# Shaping a minibinder against a Bet v I family protein

The target, a Bet v I/major latex protein domain-containing protein from Lamiales: MGKLVSQISIRWEGEVFQLFLSPNHFSNICPDIIHSVDLVASQWGSVDSIILWNYNIEIIEAVNYENKSIRYKVIEGDVMQVYNEFKICVDVSAINEEENLVTWTNEYDKKSEAMPEPTLILEAGLAMTKQIENHPIIFPN

The starting binder, 64 residues long: SITFRRLRRELREYLAILERADLTPEEREAYEFAKARLPDADGPMDLTAVDAARSVVRGVEARQ

The two are predicted to dock like this:
Amino acid sequence: MGKLVSQISIRWEGEVFQLFLSPNHFSNICPDIIHSVDLVASQWGSVDSIILWNYNIEIIEAVNYENKSIRYKVIEGDVMQVYNEFKICVDVSAINEEENLVTWTNEYDKKSEAMPEPTLILEAGLAMTKQIENHPIIFPN
Amino acid sequence: SITFRRLRRELREYLAILERADLTPEEREAYEFAKARLPDADGPMDLTAVDAARSVVRGVEARQ
């Protein structure tokens, strides 16, 4: 069982945690790394909802609204040919009124020692998070 | 910055390095996984394929 953690602070006027709960905007925010985000089952932000992120199907395993954390479990995709288990956690905490610290955690069990650490998956999470700062706050609702 | 175009270029470069490398059986498995997932054109692609190829390259370079 392996684990990678990284953090990035961003400044954004909107509610950052809500973007991760309803992540459909990310294909507009950072189309060069997130081609599509689709709700496959249930409702956005719900435990047990199923989301298609580019190629991987993920289920929301847990949400903590008080601590602003979400845990996704990958259930289908090429990732599952490399790992026996793959989970992604995102946590949002306030640094101050204007800044939020976003923490990405990958927890994984490699199928063999030659299989990689998920460095690019972690980097993609950080990159999409950084791009939030460049996205204007226009929410038609 | 990460983009699908950059990732495809990197994967192609890693695969070229590994094509003639002396790989362990486990490294060959990871290499074949990555090779099978190189897209024909720019566009969405799996990040894990790139990580796999990169990991094998680093392993080969570490023992030279």
């Amino acid at each position: 069982m392996g684990k990678l953690v990284s953090q990035i602070s961003i400044r954004w006027e909107g509610e950052v945690f809500q973007l991760f709960l309803s992540p459909n905007h990310f294909s507009n925010i950072c189309p060069d790394i997130i081609h599509s985000v689709d709700l496959v089952a249930s409702q956005w932000g719900s435990v047990d909802s199923i989301i298609l992120w580019n190629y991987n199907i993920e289920i929301i395993e847990a949400v903590n609204y008080e601590n602003k954390s979400i845990r996704y479990k990958v259930i289908e995709g090429d990732v599952m040919q490399v790992y026996n288990e793959f989970k992604i956690c995102v946590d949002v905490s306030a640094i101050n009124e204007e800044e939020n610290l976003v923490t990405w955690t990958n927890e994984y069990d490699k199928k063999s020692e030659a299989m990689p650490e998920p460095t690019l998956i972690l980097e993609a999470g950080l990159a999409m998070t950084k791009q939030i700062e460049n996205h204007p706050i226009i929410f038609p609702n | 910055s990460i983009t699908f175009r950059r990732l495809r270029r990197e994967l192609r470069e890693y695969l070229a390095i590994l094509e003639r490398a002396d790989l362990t059986p486990e490294e060959r498995e990871a290499y074949e996984f990555a090779k099978a997932r190189l897209p024909d054109a720019d566009g969405p692609m799996d990040l894990t394929a790139v990580d796999a190829a990169r990991s094998v390259v680093r392993g080969v370079e570490a023992r030279q």

The site comprised two helical stretches of the target, around V82 and L120, the loop from S112 to P118, and an edge near D32 and I33. The binder faced it with three helices. All structures were computed, and every verdict on binding was drawn from those models rather than from experiment. Each trial altered the parent sequence, meaning the best binder up to that point.

## The binder's N-terminus and the L120 patch

Trial 1 made T3→N + L47→M + V56→A + G59→A. T3 had touched target D32, and L47, in helix 3, target L120 and I121; the others had no steady partner. The variant was predicted to bind far less strongly and was dropped. It gave no reliable pose, and no single substitution could be blamed.

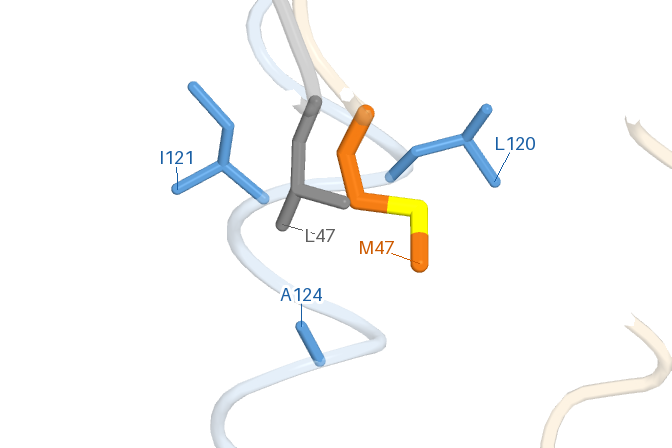
L47→M near target L120, I121 and A124, with the old side chain gray, the new one orange and target residues blue. Dashes in these pictures mark polar contacts in a single prediction; the text follows the consensus of the predictions, so the two can differ.

Trial 2 made F4→M in helix 1, where F4 had lain against target D32, I33 and H35, with a backbone hydrogen bond to D32. The variant was predicted to be a stronger binder and became the parent sequence. M4 kept only I33, and other contacts along this edge disappeared, so the contacts did not explain the gain.

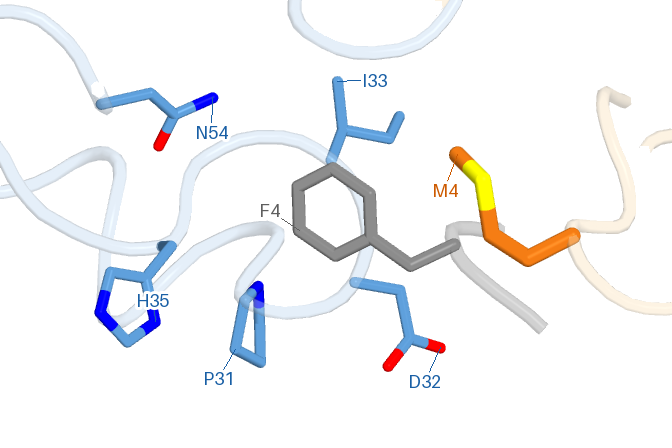
F4→M beside target D32, I33 and H35.

Trial 3 made L47→M alone, at a leucine that now rested on target L120. Versus the parent sequence, it bound far worse in the prediction and was discarded. M47 kept L120 and reached target A124. Branched leucine may have fitted this particular interface better than flexible methionine, despite the added reach.

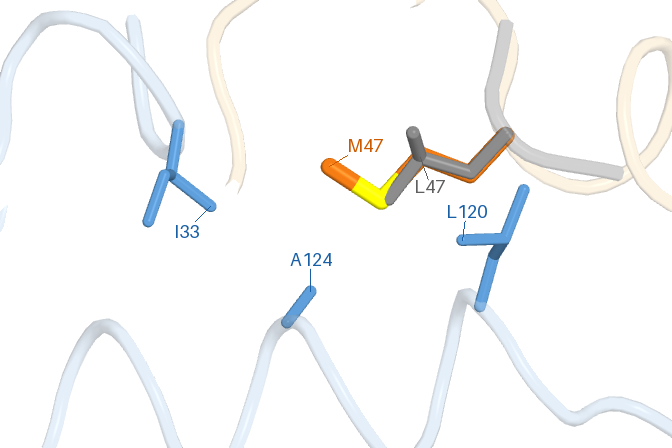
L47→M with target I33, L120 and A124.

## Polar side chains around the site

Trial 4 made S55→E in helix 3. S55 had touched target P116 and hydrogen-bonded to the backbone of A114. The variant was expected to bind about as strongly, and the parent sequence stood. E55 retained only the P116 contact, suggesting that the hydrogen bond contributed little.

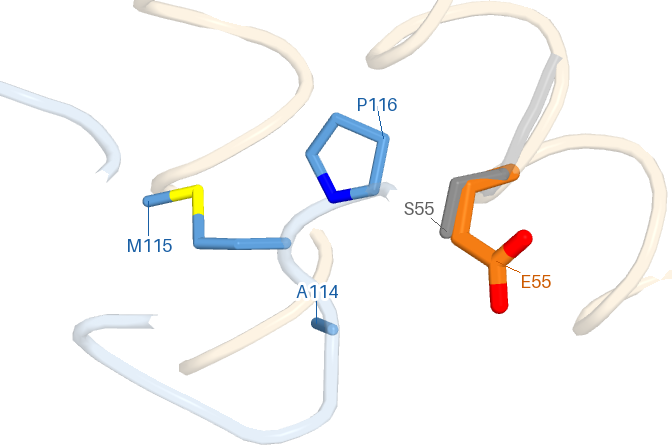
S55→E beside target A114, M115 and P116.

Trial 5 made R37→K in helix 2, where R37 had formed a salt bridge with target D78 and a hydrogen bond to Q81. Predicted binding was essentially no different, so arginine stayed. Lysine lost Q81 but preserved the charge and the salt bridge, which was apparently enough.

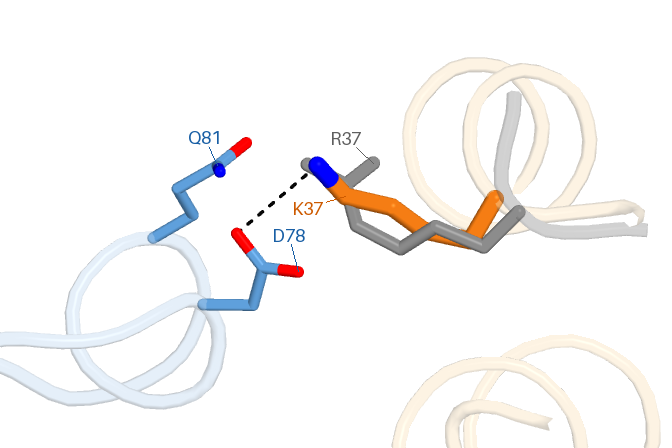
R37→K facing target D78 and Q81.

Trial 6 made R54→K, at a helix 3 residue that had leaned on target L120. Versus the parent sequence, it was modelled to bind about equally well and was not adopted. K54 had no lasting partner, so the arginine's contact seemed dispensable.

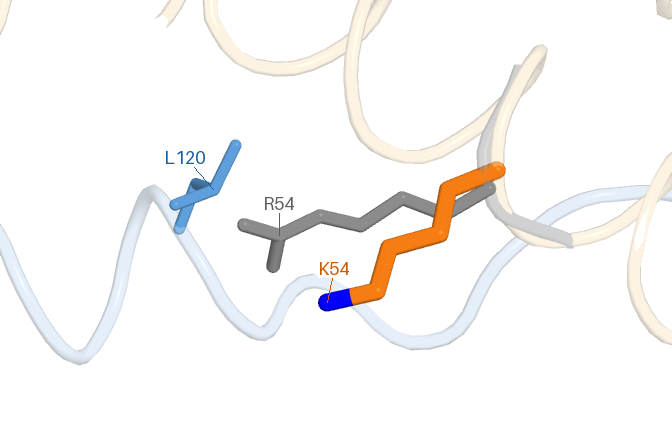
R54→K near target L120.

## The S112 loop and the residues around L120

Trial 7 made E26→N + E27→I + P44→K + L47→Q. In helix 2, E26 had touched target S112 and E27 had grazed A114; in helix 3, P44 had brushed target Y55 and L47 had met L120. The variant was predicted to bind much less strongly and was rejected. Its placement was uncertain. Polar glutamine against a leucine was one plausible, unisolated cause.

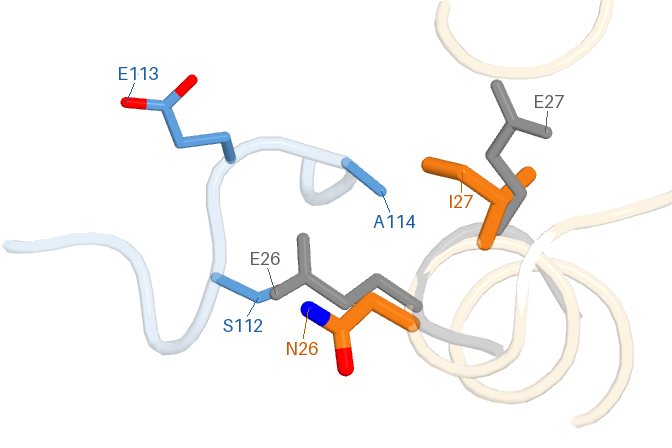
E26→N + E27→I laid onto the earlier pose, near target S112, E113 and A114.

Trial 8 made L7→H in helix 1, where L7 had packed against target L120. The variant was computed to be a far weaker binder and was set aside. H7 still touched L120, but a flat, polar ring likely matched that surface poorly. Binder M4 also lost target I33.

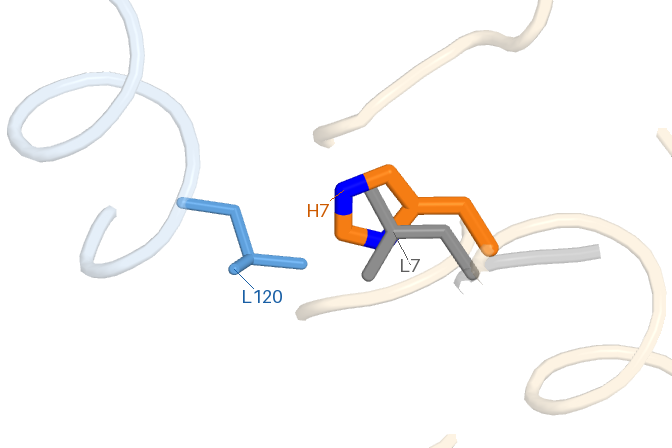
L7→H against target L120.

Trial 9 made E26→T, at the glutamate touching target S112. Versus the parent sequence, it was predicted to bind worse, and E26 remained. T26 met target E113 and A114, hydrogen-bonding to E113, while binder E29 lost target M115 and binder F33 lost D78 and Q81. Helix 2 appeared to have shifted, perhaps surrendering more than it gained.

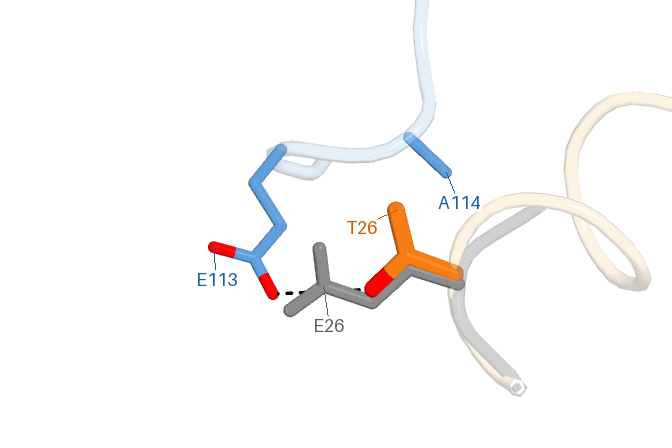
E26→T near target E113 and A114, with the old binder laid onto the new pose.

Trial 10 made E26→K + A30→Q + F33→G + V50→P. On the target, E26 had contacted S112, A30 had met M115, F33 had covered D78, Q81 and V82, and V50 had touched L120. The variant was expected to bind far less strongly and went no further. No dependable pose emerged. Glycine removed a large packing surface and proline tends to break helices, so either could have contributed.

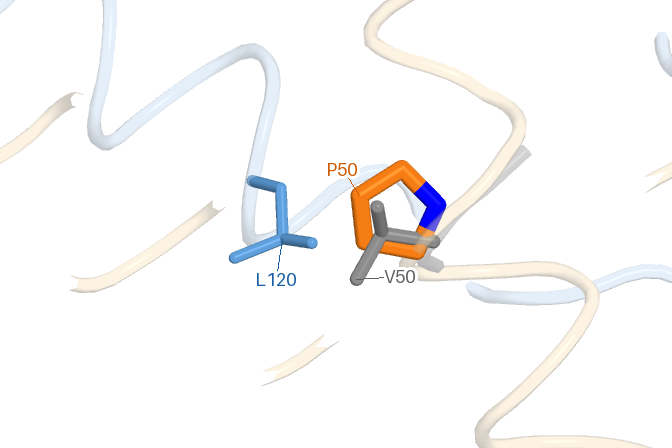
V50→P beside target L120.

## Around P116, and helix 1

Trial 11 made D51→W in helix 3. D51 had nestled against target P116, T119 and L120, hydrogen-bonding to the backbone of the latter two. The variant was predicted to be a much weaker binder, so D51 was kept. The complex could not be modelled with confidence. Aspartate suits the exposed backbone NH groups at the start of a helix; tryptophan could not accept those bonds and was likely too bulky.

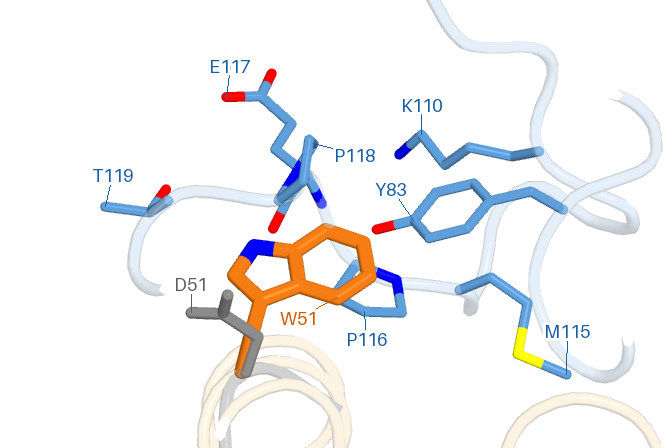
D51→W laid onto the earlier pose, among target residues including P116, P118 and T119.

Trial 12 made A52→K, at an alanine sitting on target P116. Versus the parent sequence, it bound far worse in the model and was discarded. K52 still touched P116, but helix 2 lost contacts with target Q81, V82 and M115. A long, charged side chain may have crowded this nonpolar spot.

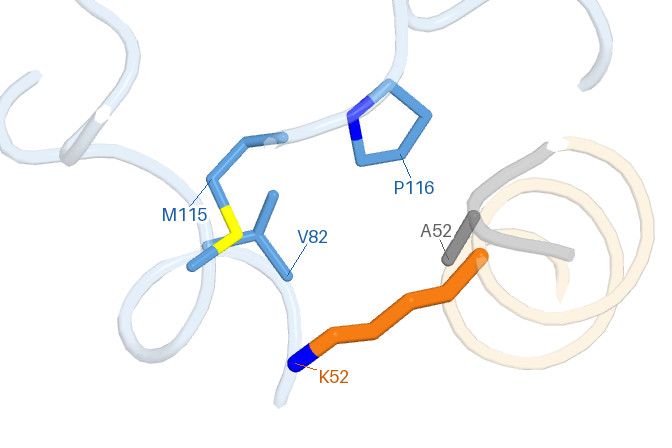
A52→K near target V82, M115 and P116.

Trial 13 made L7→I, again at the leucine against target L120. The variant was predicted to bind far less strongly, leaving L7 in place. I7 kept the contact, so the contacts offered no explanation. Taken with histidine, the result suggested that leucine's shape mattered, beyond its hydrophobicity.

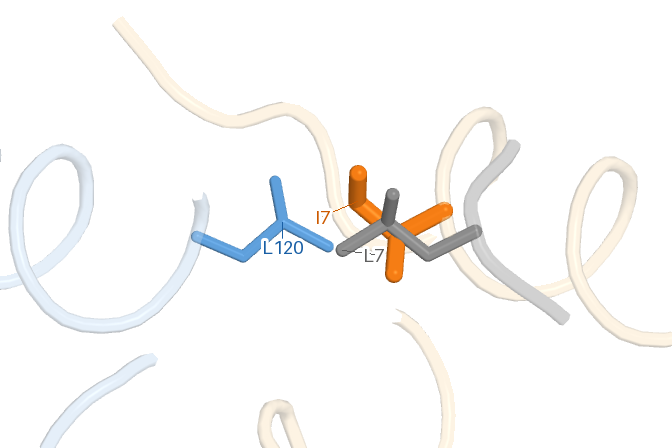
L7→I against target L120.

Trial 14 made D22→G + T48→L + A52→F + V56→A. Loop residue D22 had no steady partner, T48 had touched target V82, A52 had met P116, and V56 had grazed A114. The variant was computed to be a far weaker binder and was dropped. L48 reached target V79, V82 and Y83, and F52 met V82, M115 and P116, but binder D51 lost target T119. Crowding at position 52 would fit the lysine result, though it was not isolated here.

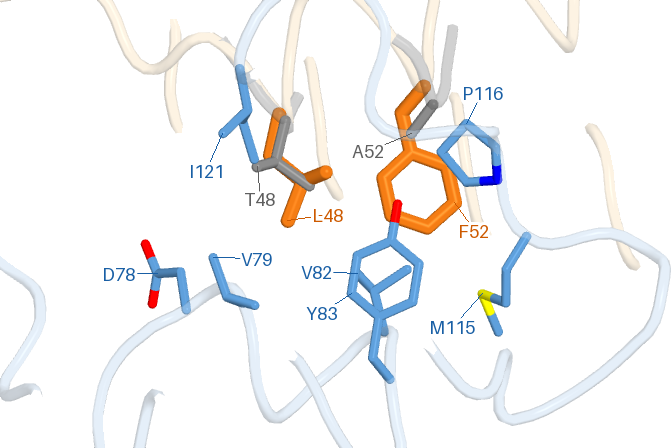
T48→L + A52→F among target V79, V82, Y83, M115 and P116.

Trial 15 made M4→T, where M4 had touched target I33. Versus the parent sequence, it was expected to bind about equally well, and M4 stayed. T4 made no steady contact, implying that this edge supplied little grip.

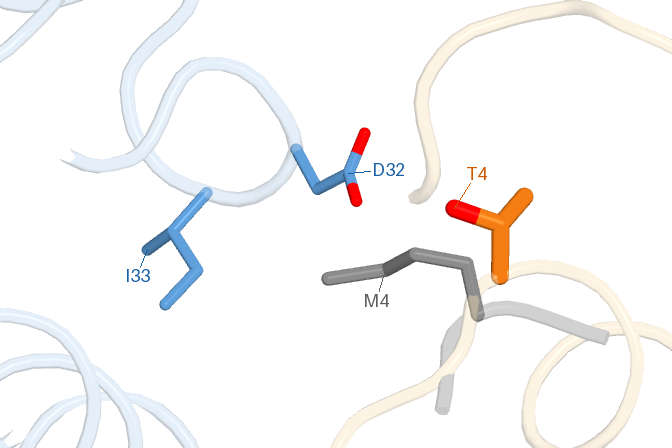
M4→T near target D32 and I33.

## The surface from V82 to I121

Trial 16 made M4→F + A34→F + L38→A + T48→L. M4 had touched target I33 and T48 target V82; A34 in helix 2 and L38 in the following loop had no steady partners. The variant was predicted to bind more strongly and became the parent sequence. F34 packed against target V82, M115 and P116, while L48 spread across V79, V82, Y83, P116, P118 and I121. F4 only skimmed the target, and A38 stayed clear. Filling this nonpolar surface was the likely benefit, but no substitution earned individual credit, and L48 had also appeared in trial 14.

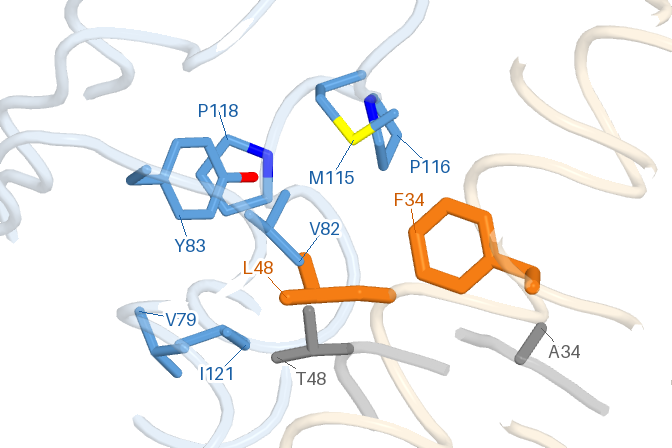
T48→L + A34→F among target V82, Y83, M115, P116, P118 and I121.

Trial 17 revisited L47→M, with L47 now against target L120 and I121. Predicted binding was about the same as for the parent sequence, which was retained. M47 held both contacts and added A124. The contrast with trial 3 suggested that the remodelled surroundings made this position more forgiving.

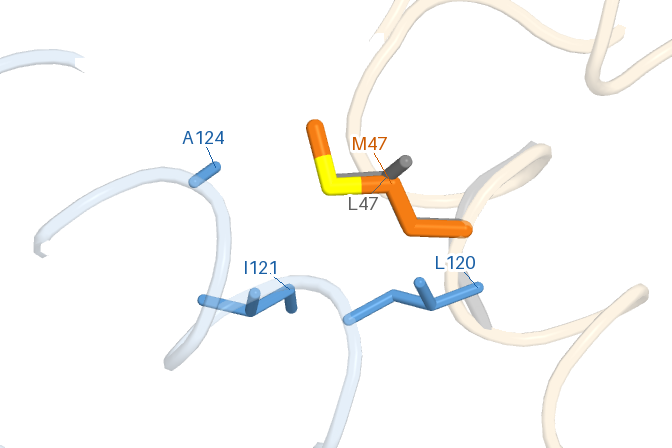
L47→M with target L120, I121 and A124.

Trial 18 made E26→L, where E26 now lay against target E113 and A114. Versus the parent sequence, it was predicted to bind better and was carried forward. L26 kept the same partners. It plausibly covered A114 well while removing a negative charge near E113. Charge removal alone had not helped with threonine in the earlier background.

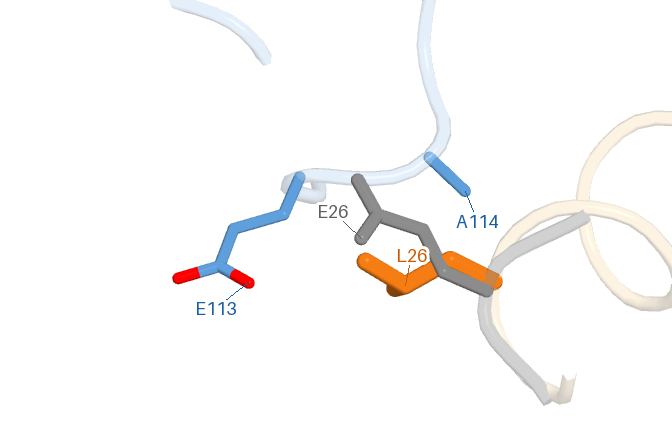
E26→L against target E113 and A114.

Trial 19 made L26→H + F34→L + P44→L + L48→V. On the target, L26 had touched E113 and A114; F34 had covered V82, M115 and P116; P44 had met V79; and L48 had spanned V82, Y83, P116, P118 and I121. The variant was modelled to bind much less strongly and was rejected. H26 barely reached A114, L34 lost its partners, V48 lost Y83 and P118, and L44 moved to target N56 and I121. Thinner packing was a likely cause, though the effects could not be separated.

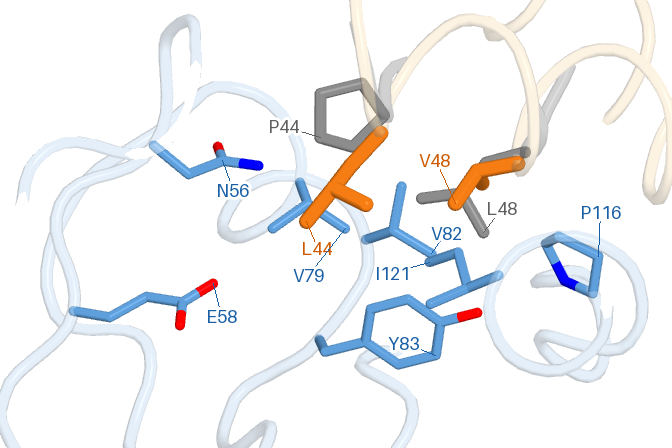
L48→V + P44→L near target N56, V79, V82, Y83, P116 and I121.

## The whole interface

The best design came from trial 18: SITFRRLRRELREYLAILERADLTPLEREAYEFFKARAPDADGPMDLLAVDAARSVVRGVEARQ

It carried E26→L + A34→F + L38→A + T48→L, with position 4 back to phenylalanine. Its interface was modelled confidently, and it was predicted to bind far better than the starting binder.

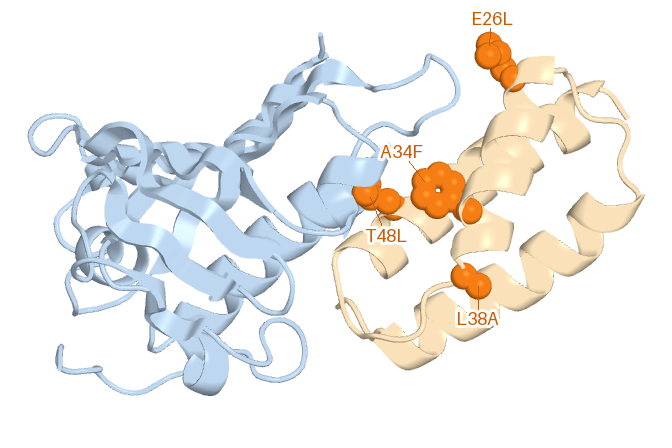
The final complex, with the target pale blue, the binder pale orange and side chains differing from the start as orange spheres.

The predictions favored large hydrophobic side chains on the target surface formed by V82, Y83, M115, P116 and I121, supplied together by binder F33, F34 and L48. They favored leucine at binder positions 7 and 47 near target L120, although 47 later tolerated methionine, and at position 26 against target A114. Binder D51 provided the polar anchor to the backbone of target T119 and L120, with a small alanine beside it at 52.

Binder positions 37, 54 and 55 accepted the polar alternatives tried, and position 4 needed no steady contact. The models argued against bulk at 51 or 52, replacing L7 even with isoleucine, and, more tentatively, shrinking 34 and 48 or putting proline inside helix 3.